Biochemist: The target is N-acetyltransferase GCN5 from Salinisphaera hydrothermalis.

Target sequence: MPGDQTVSITRVPAAERALIHDLYPTYIEAMSAFVSVPTTADGALRFDPAWQEPHHHPYAIRCGQHLAGFALLRPAAADTGIHDMGQFFVRPEYRRAGVGERAARLCLAAHPGHWQIRVLLNNQPALSFWEHVIAAATGGTYTATQEFDEDLRMQFFRFAC

Starting minibinder: MSKTVTINARIIAGGSSFDVEVEVPRGKAERVIEKIRALVADDDLTPNELARFLFQAIADDAKRVTITRTPTPDTGPARIVALEVRED

In silico complex, binder last:
């Protein structure tokens, strides 16, 4: 019986936010390689602005019928109209066969306009991933900025699509 | 507040145009320019390596580095086609 490999994004309503909260420990475990964050029972509440603030878009990422991750899109700054990818996470089991790239492109397609994506400089896999996705989505036109005055050093990708 | 200058360089390399903008303390500007020129002169770098190595080479000297990439039909070897320094 052939498996459904279709990647989709579906908005998660506030009543179903537990779907995303339950992935928080796995997300923090993955992020702990790059940034020190405390693991707490209340840590998933950090995601609650996605259901409380205007212009936030919480998506479940699915491969077929299976939950593969999440994308918690947010504004880059208040009142700018610039989209930010926010927290983007694909479960380790689904990090092959282009699931992440397809999900990211669906997010970009759902929200045309100006974008910012922030990536920690020590997260080389994410830098390579986002550079690839952005180049494909824009035909190779984008801006990358590194700012060195901050405790957390990030690359900021900026583009339109 | 610290005195900075802005270096703007346009680099053509292998089908890509790179507009490089560096905000840098005034005393570091010549060092940054030398690093940019040395990287562009390295014939063995691909366009993607050039962009990556620019960030790495000047990270300790600069406050901010912005690289804007666009495609160009000019596929020739890497070269600086414009470079200027502006007081901030």
């Amino acid at each position: 019986m052939p498996g459904d490999q279709t990647v989709s994004i579906t908005r998660v309503p506030a009543a179903e936010r537990a779907l995303i909260h339950d992935l928080y420990p796995t997300y923090i475990e993955a992020m702990s390689a790059f940034v020190s964050v405390p693991t707490t029972a209340d840590g998933a509440l950090r995601f609650d602005p996605a259901w409380q603030e205007p212009h936030h878009h919480p998506y479940a990422i699915r491969c077929g019928q299976h939950l593969a991750g999440f994308a918690l899109l947010r504004p880059a700054a208040a009142d700018t109209g610039i989209h930010d990818m926010g927290q983007f996470f694909v479960r380790p089991e689904y990090r092959r066969a282009g699931v992440g790239e397809r999900a990211a492109r669906l997010c970009l397609a759902a929200h045309p306009g100006h974008w910012q994506i922030r990536v920690l400089l020590n997260n080389q896999p994410a830098l390579s991933f986002w550079e690839h996705v952005i180049a494909a989505a824009t035909g190779g036109t984008y801006t990358a900025t590194q700012e060195f005055d901050e405790d957390l050093r990030m690359q900021f990708f900026r583009f339109a699509c | 507040m610290s005195k900075t200058v802005t270096i703007n360089a346009r680099i053509i390399a292998g089908g890509s145009s790179f507009d490089v903008e560096v905000e840098v303390p005034r005393g570091k500007a010549e060092r940054v320019i030398e690093k940019i020129r040395a990287l562009v002169a390295d014939d063995d770098l691909t366009p993607n390596e050039l962009a990556r190595f620019l960030f790495q080479a000047i990270a300790d000297d600069a406050k901010r580095v912005t690289i804007t990439r666009t495609p160009t039909p000019d596929t020739g070897p890497a070269r600086i086609v414009a470079l200027e320094v502006r007081e901030d």

Structural biologist: All structures and binding effects here are model predictions, so experiments might show otherwise.

Biochemist: The first step mutates the binder from R to M at position 69.

Structural biologist: Computed binding goes down. R69, on the binder's third strand, forms a salt bridge with target E131 and pairs backbones with target Y142. Methionine loses both and pairs with target A144 as the pose shifts. The missing charge probably matters.

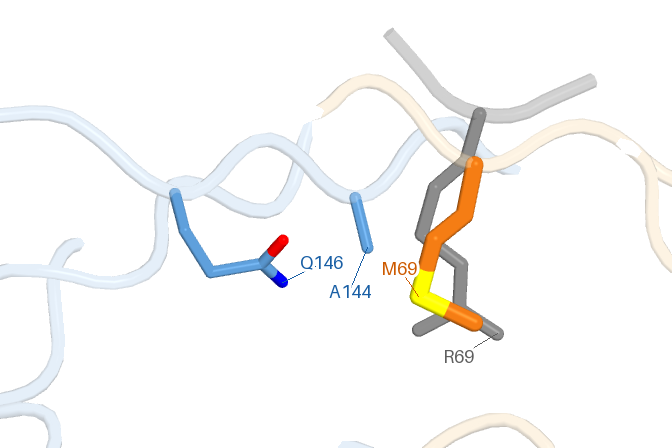
R to M at position 69 near A144 and Q146, old binder overlaid on the new pose, with the old side chain gray, the new orange and target residues blue. Dashes in these pictures mark polar contacts in a single prediction; the discussion ignores those that don't recur across predictions.

Biochemist: What about R to V at position 52, Q to L at 56 and T to H at 68?

Structural biologist: Predicted binding is much stronger, and this becomes the reference. On the binder's second helix, R52 and Q56 had no steady contacts. In a shifted pose, V52 meets target L127 and E131, and L56 meets Q124 and L127. On the strand, H68 keeps the hydrogen bond to target T143 and adds packing. Covering greasy L127 plausibly helps, though the mutations share the credit.

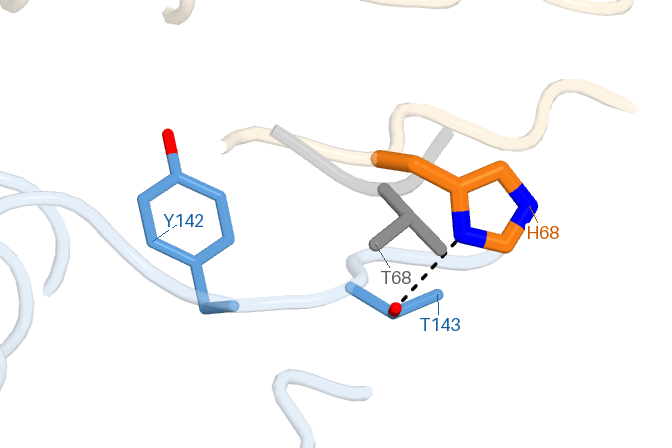
T to H at position 68, with target Y142 and T143.

Biochemist: And F to M at position 55?

Structural biologist: It ranks higher and is carried forward as the reference. From the helix, phenylalanine touched target L121, Q146 and Q155. Methionine reaches L127, Y142, Q155 and F157, and its backbone hydrogen-bonds to Q146. A flexible chain may fit this largely hydrophobic patch better than a rigid ring.

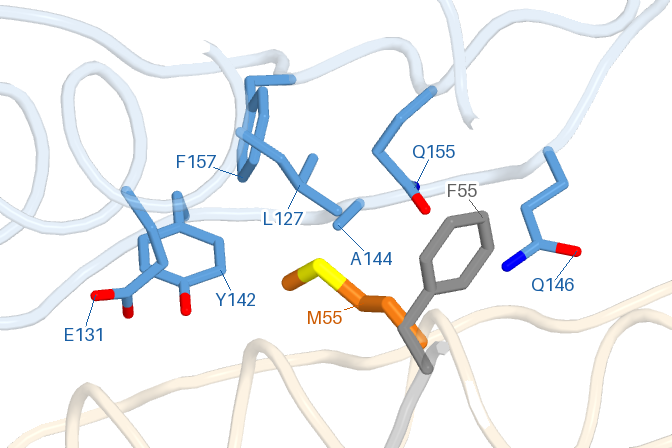
F to M at position 55, with target L127, Y142, Q155 and F157.

Biochemist: How does R to V at position 69 fare?

Structural biologist: The predicted effect is negative. Valine keeps the backbone pairing with target Y142 but loses the E131 salt bridge, again suggesting that the charge is useful.

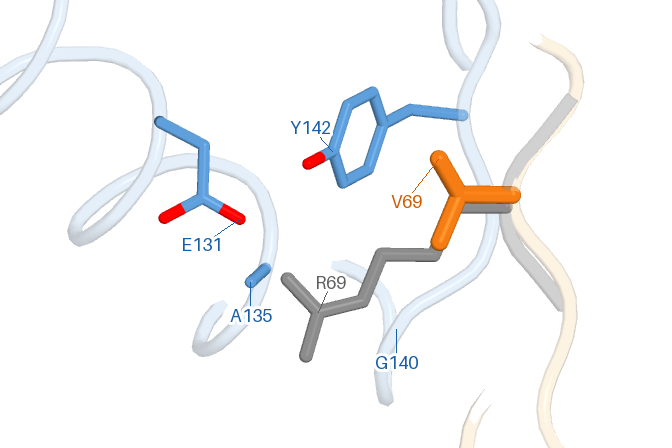
R to V at position 69, with target E131, G140 and Y142.

Biochemist: Next, F to N at position 53, A to R at 59 and A to L at 62?

Structural biologist: Computed binding drops sharply. Helix residue A59 and loop residue A62 both made backbone hydrogen bonds to target R153. Those vanish, with R59 engaging target L121 instead, and position 53 loses its faint contact with Q124. Losing R153 may contribute, but no mutation is isolated.

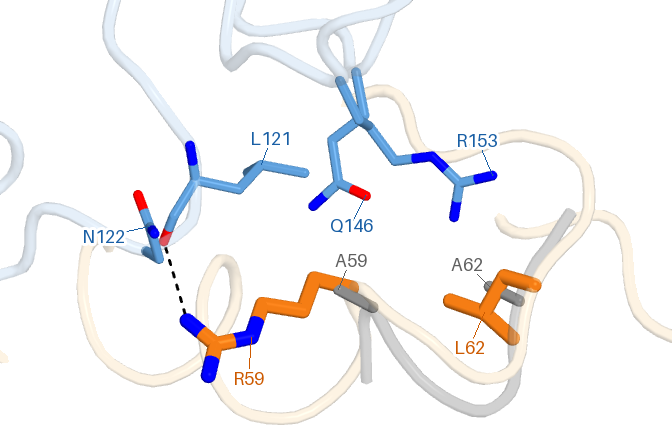
A to R at position 59 and A to L at 62, with target L121 and R153.

Biochemist: Take F to Y at position 53, M to E at 55 and R to N at 64.

Structural biologist: This ranks far lower, and the complex cannot be placed reliably. Binder F53 and R64 only grazed the target, so I suspect the charge introduced into M55's hydrophobic patch.

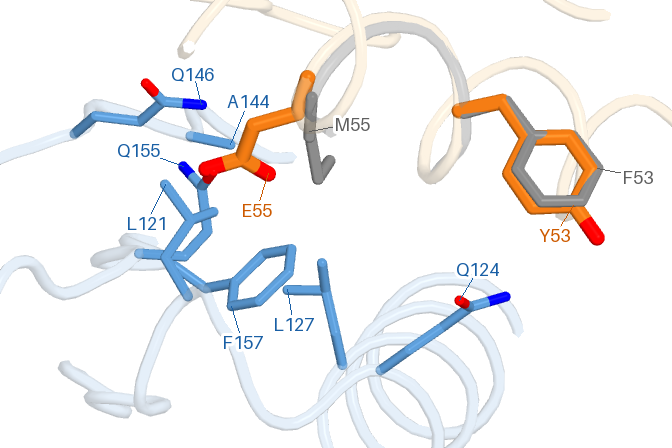
M to E at position 55 and F to Y at 53, overlaid on the earlier pose near target Q124, L127 and F157.

Biochemist: What if we go back from V to R at position 52?

Structural biologist: Predicted binding is weaker. Valine sat against target L127, S128 and E131. Arginine gains a hydrogen bond to Q124 but leaves E131, as does binder A51. A compact side chain seems to seat the helix better.

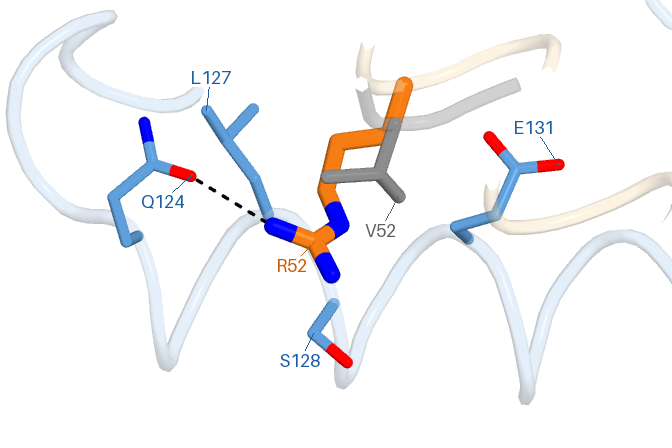
V to R at position 52, with target Q124, L127, S128 and E131.

Biochemist: And V to R at position 52 with I to V at 67 and H to T at 68?

Structural biologist: The predicted effect is strongly negative. R52 again lacks the contact with target E131. V67 keeps its backbone pairing with target A144, while T68 hydrogen-bonds to T143 without histidine's packing. The strand mutations seem to add to the cost, in unknown shares.

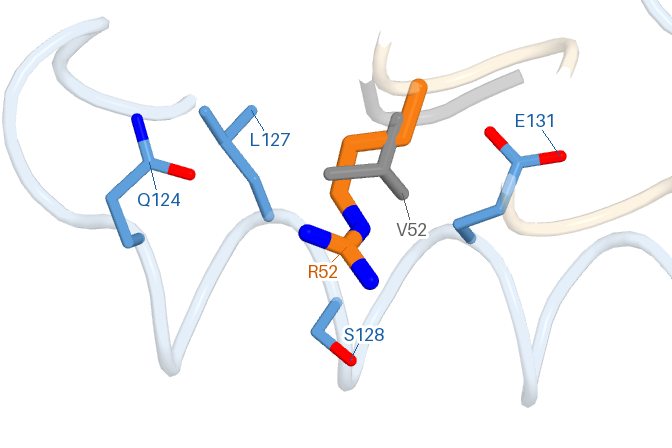
V to R at position 52, with target Q124, L127, S128 and E131.

Biochemist: How about N to I at position 48, A to Q at 62 and P to K at 71?

Structural biologist: Computed binding goes far down, and no trustworthy pose emerges. Helix residue N48 hydrogen-bonded to target H132, which isoleucine's side chain cannot do. A62 bonded to target R153, and P71 brushed the loop around G140. Any of the mutations could be responsible.

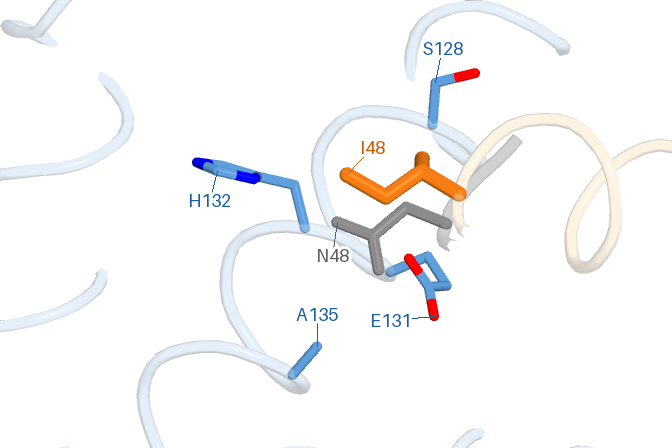
N to I at position 48, with target E131 and H132.

Biochemist: Now V to A at position 52, D to Q at 60 and I to W at 67.

Structural biologist: Predicted binding is much weaker. Alanine loses valine's packing, and Q60 loses a marginal contact with target R153. W67 adds contacts with target Y142, A144 and Q155, but binder M55 leaves Y142 and F157, so the large ring may crowd it out.

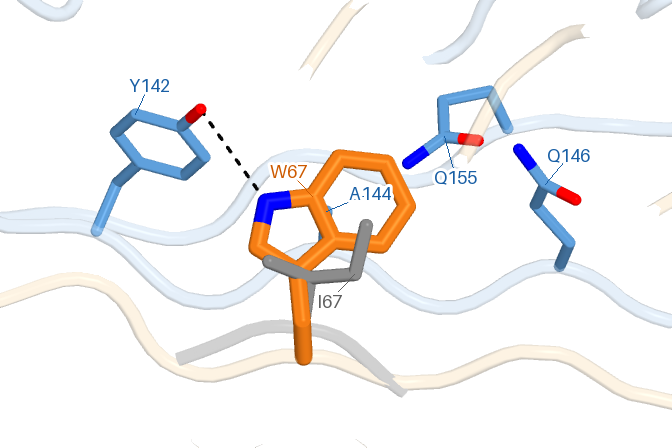
I to W at position 67, with target Y142, A144 and Q155.

Biochemist: What of N to Q at position 48, V to A at 52 and I to T at 67?

Structural biologist: That step ranks much lower. Q48 retains the hydrogen bond to target H132, and T67 the pairing with A144. But A52 only skims target S128, and binder M55 loses Y142 and F157. The smaller side chains may leave the interface underfilled.

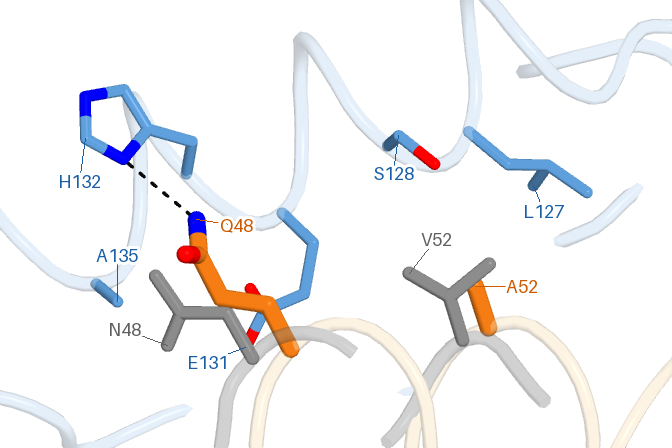
N to Q at position 48 and V to A at 52, with target L127, S128 and H132.

Biochemist: Then L to K at position 56, A to E at 59 and R to F at 69?

Structural biologist: The predicted effect is large and negative, with a different pose. K56 gives up leucine's contacts with target L121, Q124 and L127, and F69 trades the E131 salt bridge for packing against A144 and Q155. E59 gains a salt bridge to target R153, apparently too little to compensate.

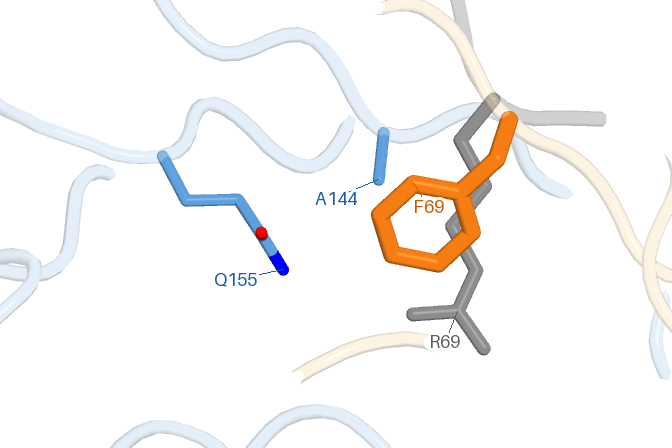
R to F at position 69, old binder overlaid on the new pose, with target A144 and Q155.

Biochemist: And A to D at position 51 alone?

Structural biologist: Computed binding falls steeply. The helix's alanine rested against target E131, so aspartate brings like charges together. Repulsion probably outweighs its new hydrogen bond to target Y142.

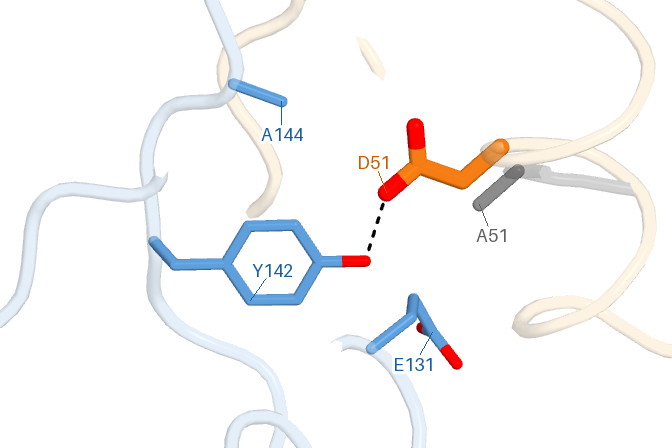
A to D at position 51, with target E131 and Y142.

Biochemist: What happens with L to F at position 56, A to E at 62 and I to M at 67?

Structural biologist: Predicted binding is far weaker. F56 keeps target Q124 and L127 but loses L121, and M67 adds contact with Y142. The bonds from binder positions 59 and 62 to target R153 disappear, although D60 gains one. These contacts don't identify a single cause.

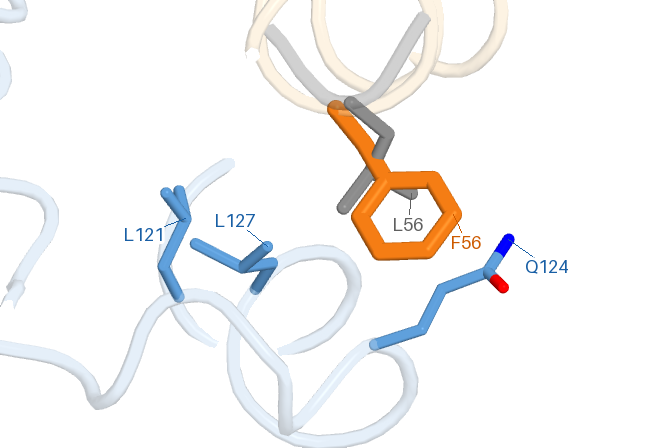
L to F at position 56, with target L121, Q124 and L127.

Biochemist: And I to L at position 67?

Structural biologist: It ranks about the same, so the reference stays. Leucine keeps the pairing with target A144 and touches Y142, perhaps offsetting binder M55's loss of L127 and Y142. M55's exact contacts therefore seem somewhat negotiable.

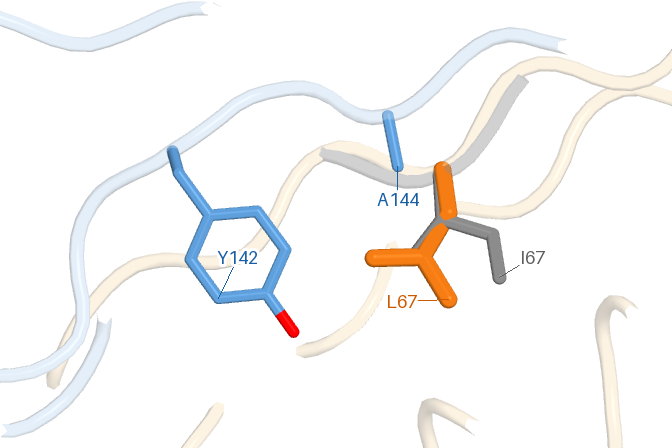
I to L at position 67, with target Y142 and A144.

Biochemist: Which design is best overall?

Structural biologist: The one from step three, carrying V52, M55, L56 and H68. It ranks far higher than the start, with a confidently predicted interface.

Final sequence: MSKTVTINARIIAGGSSFDVEVEVPRGKAERVIEKIRALVADDDLTPNELAVFLMLAIADDAKRVTIHRTPTPDTGPARIVALEVRED

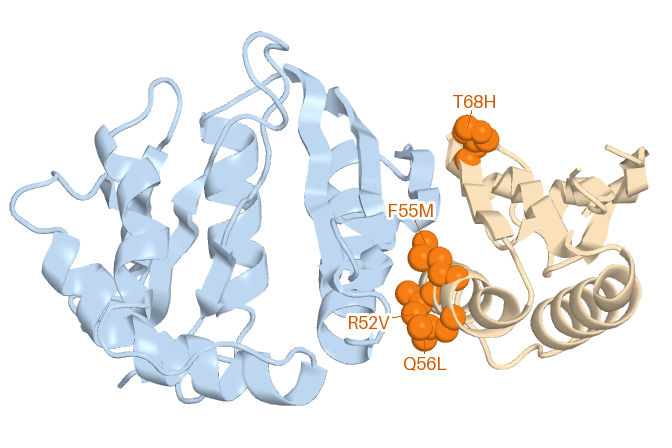
The final complex, target pale blue and binder pale orange, with side chains that differ from the start as orange spheres.

Biochemist: So what does this target want from a binder?

Structural biologist: The predictions favor a strand that pairs backbones with the target from G140 to Q146, beside a helix covering the patch around L127. On the helix, they favor compact valine at 52 and flexible methionine at 55. The strand does best with arginine at 69, facing target E131, and accepts isoleucine or leucine at 67.

With evidence only from combined mutations, they also favor leucine at 56, histidine at 68, a hydrogen-bonding side chain at 48 for target H132, and alanines at 59 and 62 near target R153.

They argue against an acid at 51, arginine at 52 and uncharged replacements at 69, and more tentatively against alanine at 52, charge at 55 or 56, and tryptophan at 67.